Biochemist: The target is the medium/long-chain acyl-CoA thioesterase YigI from Bacillales.

Target sequence: MIDAKLLDVRKKFEDSPYFQFLGIEILSFEEGNVETKLQVKEDFMNTNGTLHGGVHASMIDFVMGMTIVSKTKIKCNTMNLNIHYIKPVLTGDIFAKGFIVHEGYKTIVVEGILYDKEGELIAKGSGTFKLMRGK

Starting nanobody: EVQLVESGGGLVQPGGSLRLSCAASGFTFWYYLMSWVRQAPGKGLEWIGRILSEYVIVYNPSLKSLVTISRDNSKNTLYLQMNSLRAEDTATYYCATANLGLSLSGMYYWGQGTTVTVSS

Predicted complex (target, then binder):
């Protein structure tokens, strides 16, 4: 069953200019269960010819935030983000999932993974997000 | 605690089909990579495939045409559909989760296994 509030949350992410700029596609958007995809573009390359680390960070940050809001229905802001970069990306599609580690009243600890079509880990992130209660 | 429980094994005729299930509990099932592995009598382990999501599924090339892996995240259940079964598919079939936590641990949790016998 699709929740009308969940659809509204999804649309707000999809309407975000930065989300659209990156070309992120939502593959699954359920309470606490969000998977996304990004097609790597040449415009996203760093000076070494691999995907810029900021793109990894952006995908992970988005999937973490989406995971939180899909479950809580409360807007959130990133407080910190720690990323381990495992494998460089040259081309192809990359995928992300988020996982809530701990849901506090004001803050949520969350993990995210970035992986390729073969299911191999590209990057792993952890972060703390602030819930914007009463907004 | 992590638990993986396989079911659906049994005796099946050559050419038949069988669907195995793996019920998962004690972890956030949908987030983690799940695998099927089998062991024929007197043989080593043979991986069948792995699934991270319906969009990211990888099969052992030698088994690709014979098996389909899927998961139902609403039921915390992993599935293995096997078709056109042959005597050499007789084995104990295990589900496993790999890279739990994705930190520094490569530990796998394994189920007890379910036995499939393909015989006339």

Structural biologist: All structures and outcomes here are computed, so experiments might show something different.

Biochemist: Numbering each chain sequentially, what happens with nanobody Trp30 to Ser and Leu52 to Trp?

Structural biologist: Predicted affinity falls. In the baseline, Trp30 in CDR1 lies against target Gly32, Asn33 and Lys97, and Leu52 in CDR2 against target Tyr115. The variant cannot be placed reliably, and this pair alone doesn't show which change costs more.

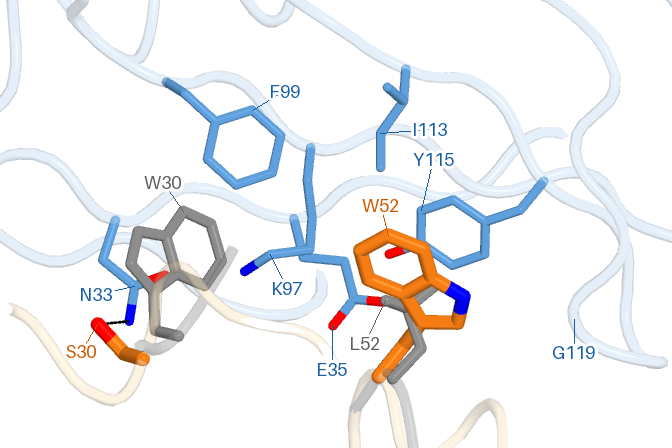
Trp30 to Ser and Leu52 to Trp near target Asn33, Lys97 and Tyr115, with old side chains gray, new ones orange and target residues blue. Each close-up shows one of several predicted models, with close polar atoms joined by dashes; the text follows the consensus of the predictions, so the two can differ.

Biochemist: What about Val56 to Leu?

Structural biologist: It is a far poorer predicted binder. Val56 in CDR2 nestles against target Phe95 and Tyr115. Leucine is also hydrophobic but reaches farther, so it may fit badly there, though its modelled position is uncertain.

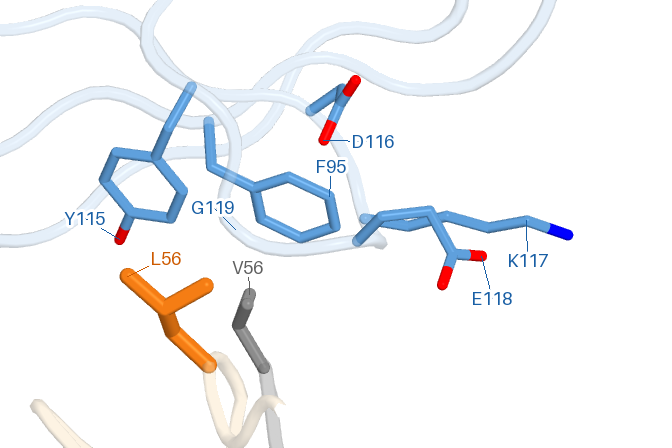
Val56 to Leu beside target Phe95 and Tyr115.

Biochemist: And Arg50 to Leu with Leu52 to Ile?

Structural biologist: Predicted affinity falls, and no dependable binding arrangement emerges. Leucine's side chain cannot replace Arg50's hydrogen bond to the target Glu118 backbone, while isoleucine branches earlier than Leu52 and may suit target Tyr115 less. Either CDR2 change could matter.

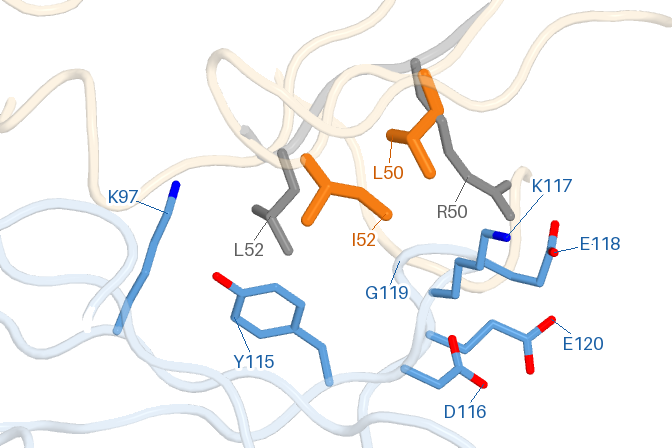
Arg50 to Leu and Leu52 to Ile, overlaid on the earlier pose near target Tyr115 and Glu118.

Biochemist: How about Arg50 to Lys with Gly101 to Phe?

Structural biologist: This is a better predicted binder and becomes the baseline. Lys50 keeps the bond to target Glu118 and adds a salt bridge to Glu120. In CDR3, position 101 trades a backbone hydrogen bond to target Lys124 for packing against Leu121. Binder Leu52 also gains contact with target Gly119. Both charge pairing and hydrophobic burial could contribute.

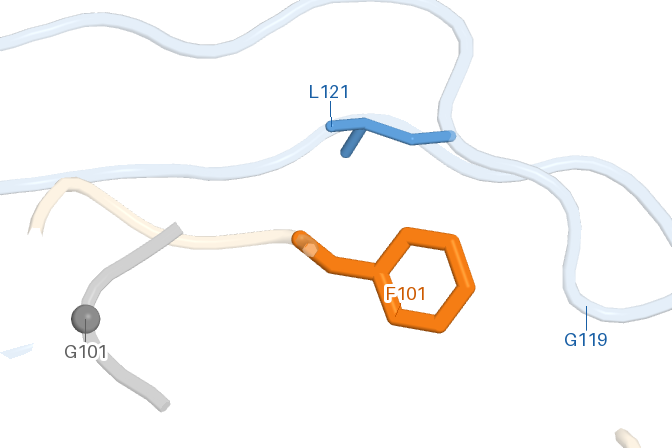
Gly101 to Phe near target Gly119 and Leu121, with the old binder overlaid on the new pose.

Biochemist: What do Thr28 to Ile and Ser103 to Asp do?

Structural biologist: Predicted affinity holds about level, so neither is kept. Position 28 in CDR1 rests on target Phe99 either way, and Asp103 in CDR3, like serine, only grazes target Lys124, forming no salt bridge. Binder Leu52 loses its contact with target Gly119.

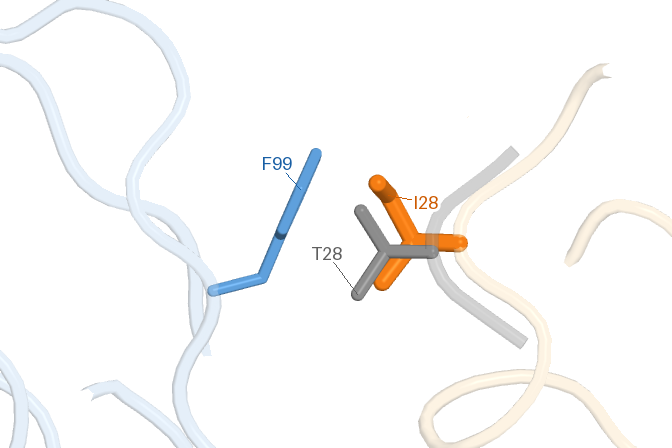
Thr28 to Ile beside target Phe99.

Biochemist: And Tyr32 to Leu with Leu100 to Val?

Structural biologist: It is a comparable predicted binder, and the baseline stays. Position 32 gives up a faint touch on target Phe99, position 100 gains one on target Ile113, and binder Leu52 again leaves target Gly119. Both changed residues seem peripheral in this pose.

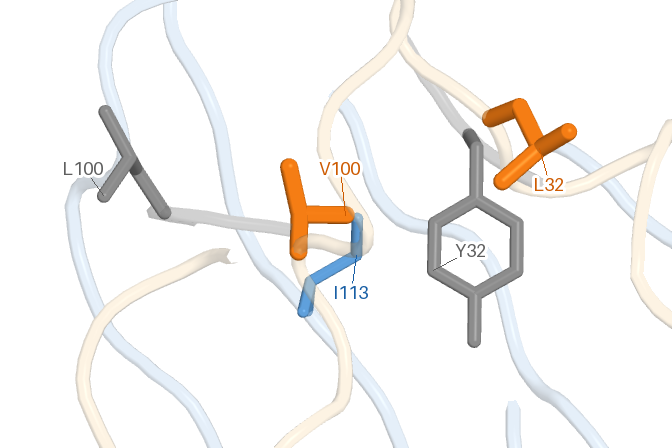
Tyr32 to Leu and Leu100 to Val with target Ile113, the old binder overlaid on the new pose.

Biochemist: What about Tyr55 to Ser with Val56 to Leu?

Structural biologist: Predicted affinity falls sharply, leaving the pose uncertain. Serine removes the ring that lies against target Leu27. But Val56 to Leu is already damaging alone in the starting design, so I can't separate out Tyr55's importance.

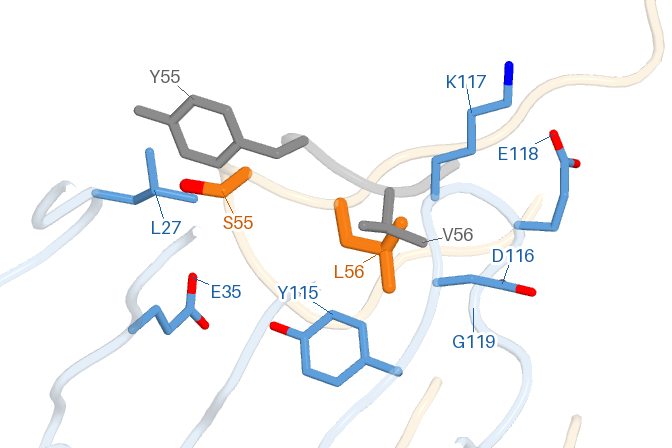
Tyr55 to Ser and Val56 to Leu near target Leu27 and Tyr115.

Biochemist: How does Phe101 to Tyr with Tyr108 to Glu fare?

Structural biologist: Predicted affinity rises, and both changes join the baseline. Where Phe101 meets target Leu121, Tyr101 settles against Phe99, Glu111, Gly112, Ile113 and Lys124. It hydrogen-bonds to the target Gly125 backbone and, through its own backbone, to Lys124. Position 108 makes no lasting contact either way, so Tyr101 is the likelier contributor, though it isn't isolated.

Other contacts shift too. Binder Leu100 replaces Thr28 against target Phe99, and binder Tyr31 leaves target Lys97 and Gly98 for a hydrogen bond to the Ile100 backbone.

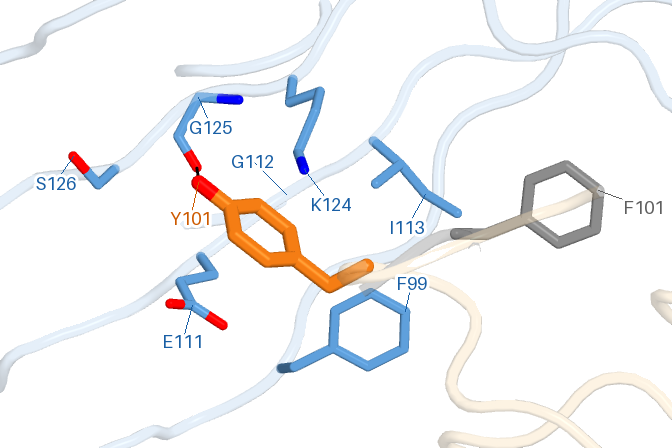
Phe101 to Tyr near target Phe99, Ile113, Lys124 and Gly125, with the old binder overlaid on the new pose.

Biochemist: And Trp30 to Asn with Val56 to Met?

Structural biologist: That makes a poorer predicted binder. Trp30 spreads across target Asn33, Val34, Glu35, Lys97 and Phe99, whereas Asn30 only brushes the surface and loses the backbone bond to Lys97. Met56 keeps valine's partners and adds target Gly119, so I suspect the missing indole ring.

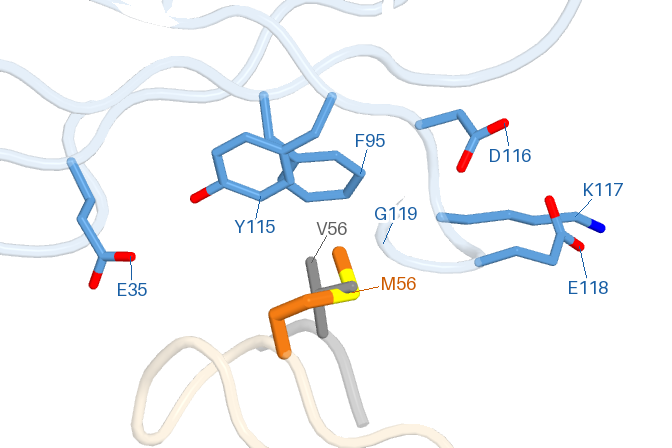
Val56 to Met near target Phe95, Tyr115 and Gly119.

Biochemist: What follows from Leu52 to Tyr with Ser53 to Asn?

Structural biologist: A large fall in predicted affinity. In the baseline, Leu52 touches target Tyr115 and Gly119, and Ser53 hydrogen-bonds to target Glu35. Enlarging both neighbours may disturb that fit, but the variant's structure is too uncertain to tell.

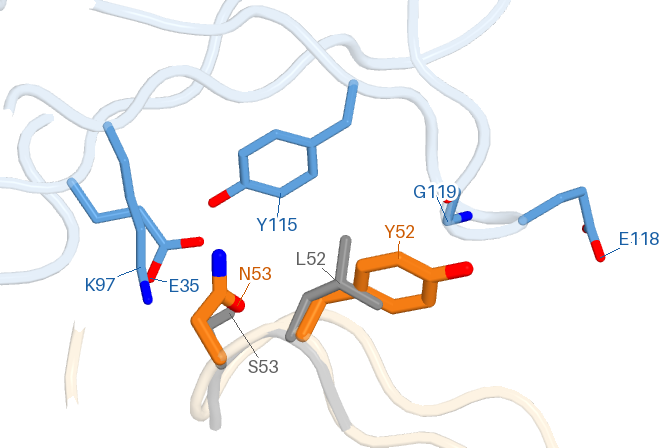
Leu52 to Tyr and Ser53 to Asn, overlaid on the earlier pose near target Glu35 and Tyr115.

Biochemist: And Leu52 to Trp alone?

Structural biologist: Predicted affinity is essentially unchanged, so leucine stays. Trp52 keeps leucine's contacts, reaches target Ile113 and hydrogen-bonds to the Gly119 backbone. Shifts elsewhere, including binder Leu100 leaving target Phe99, may offset those gains. This tolerance points toward Trp30 to Ser as the first design's problem, although the baseline differs.

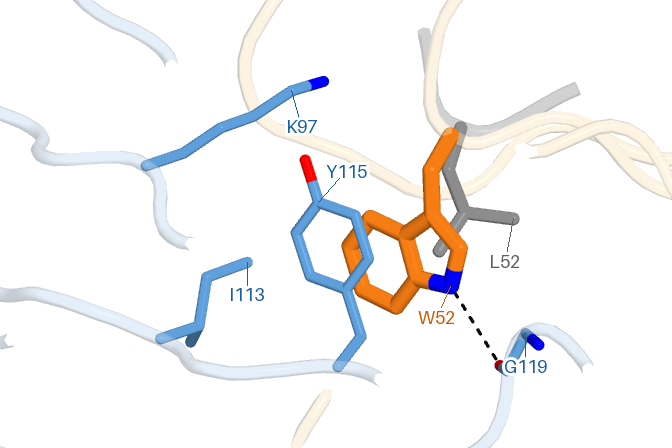
Leu52 to Trp near target Ile113, Tyr115 and Gly119.

Biochemist: What about Val56 to Asn with Leu104 to Gln?

Structural biologist: The design is a much poorer predicted binder. Asn56 keeps target Tyr115 and bonds to the Asp116 backbone, but loses Phe95 and Lys117. In CDR3, Gln104 gives up leucine's packing against target Glu120 and Leu121. Binder Trp30 also loses its bond to target Lys97. One new hydrogen bond apparently cannot repay the lost hydrophobic contact.

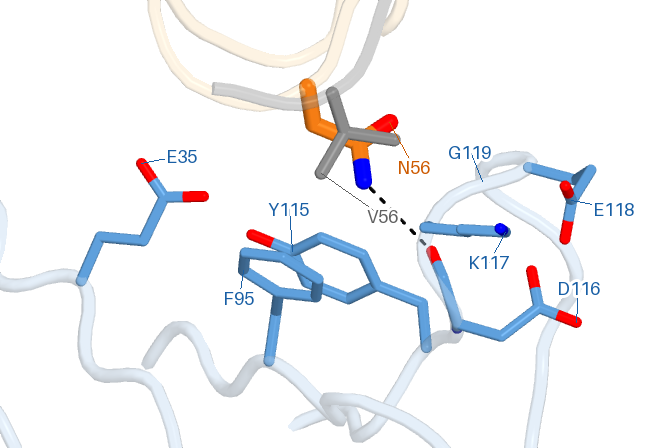
Val56 to Asn near target Phe95, Tyr115 and Asp116.

Biochemist: How about Trp30 to Glu with Val58 to Arg?

Structural biologist: Predicted affinity falls. Glu30 retains only target Asn33 among tryptophan's partners. Arg58 still touches target Glu118, and both it and binder Lys50 form salt bridges with target Glu120. Losing the broad aromatic surface probably outweighs those attractions.

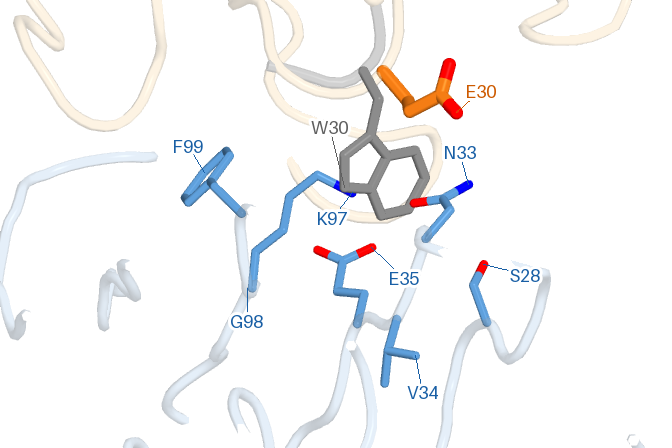
Trp30 to Glu near target Asn33, Glu35 and Lys97.

Biochemist: And Tyr31 to Asn?

Structural biologist: Predicted affinity rises, making this the baseline. Asn31 stays against target Phe99 but lacks tyrosine's hydrogen bond to the Ile100 backbone. The contacts don't explain the gain.

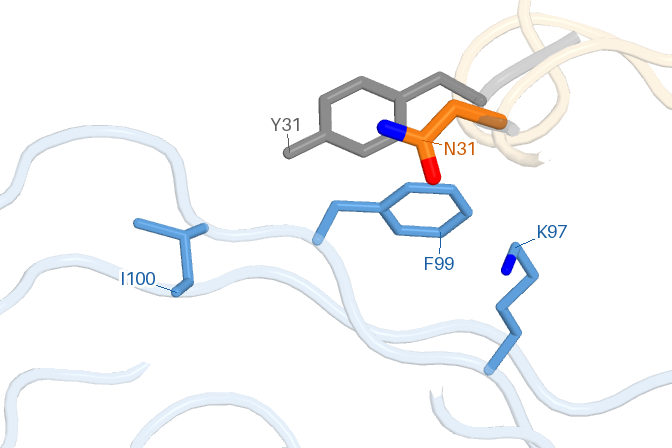
Tyr31 to Asn near target Phe99 and Ile100.

Biochemist: What does Leu52 to Asn do?

Structural biologist: Predicted affinity falls steeply, with no trustworthy placement on the target. Leucine covers target Tyr115 and Gly119, and a small polar amide is probably costly to bury there.

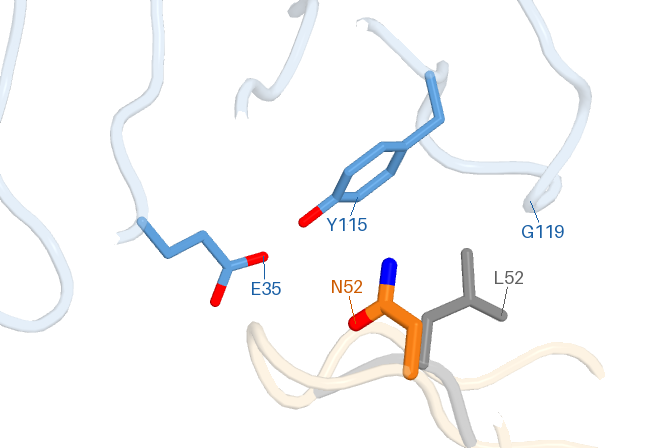
Leu52 to Asn, overlaid on the earlier pose near target Tyr115 and Gly119.

Biochemist: Which design ranks highest overall?

Structural biologist: The one carrying Tyr31 to Asn, Arg50 to Lys, Gly101 to Tyr and Tyr108 to Glu. It is a far better predicted binder than the start, with a confidently modelled interface.

Its sequence: EVQLVESGGGLVQPGGSLRLSCAASGFTFWNYLMSWVRQAPGKGLEWIGKILSEYVIVYNPSLKSLVTISRDNSKNTLYLQMNSLRAEDTATYYCATANLYLSLSGMEYWGQGTTVTVSS

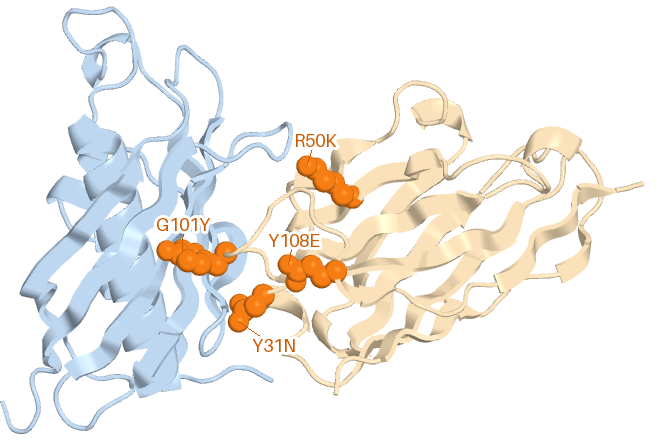
The final complex, with the target pale blue, the binder pale orange and side chains that differ from the start as orange spheres.

Biochemist: So what does this target want from a binder?

Structural biologist: The predictions favor aromatic side chains in CDR1 and CDR3: Trp30 by target Asn33 and Lys97, and Tyr101 among target Phe99, Ile113 and Lys124. In CDR2 they favor hydrophobic cover for target Tyr115, with compact valine at 56 and leucine or tryptophan at 52. Asparagine is preferred to tyrosine at binder position 31.

Supporting contacts, none tested singly, come from Lys50 at the target's Glu118 to Glu120 loop, Ser53 bonding to target Glu35, Tyr55 on target Leu27 and Leu104 on target Leu121.

The predictions disfavor leucine at 56 and asparagine at 52. On the weaker evidence of paired changes, they also disfavor polar replacements for Trp30, Val56 or Leu104, even when the design gains a hydrogen bond or salt bridge.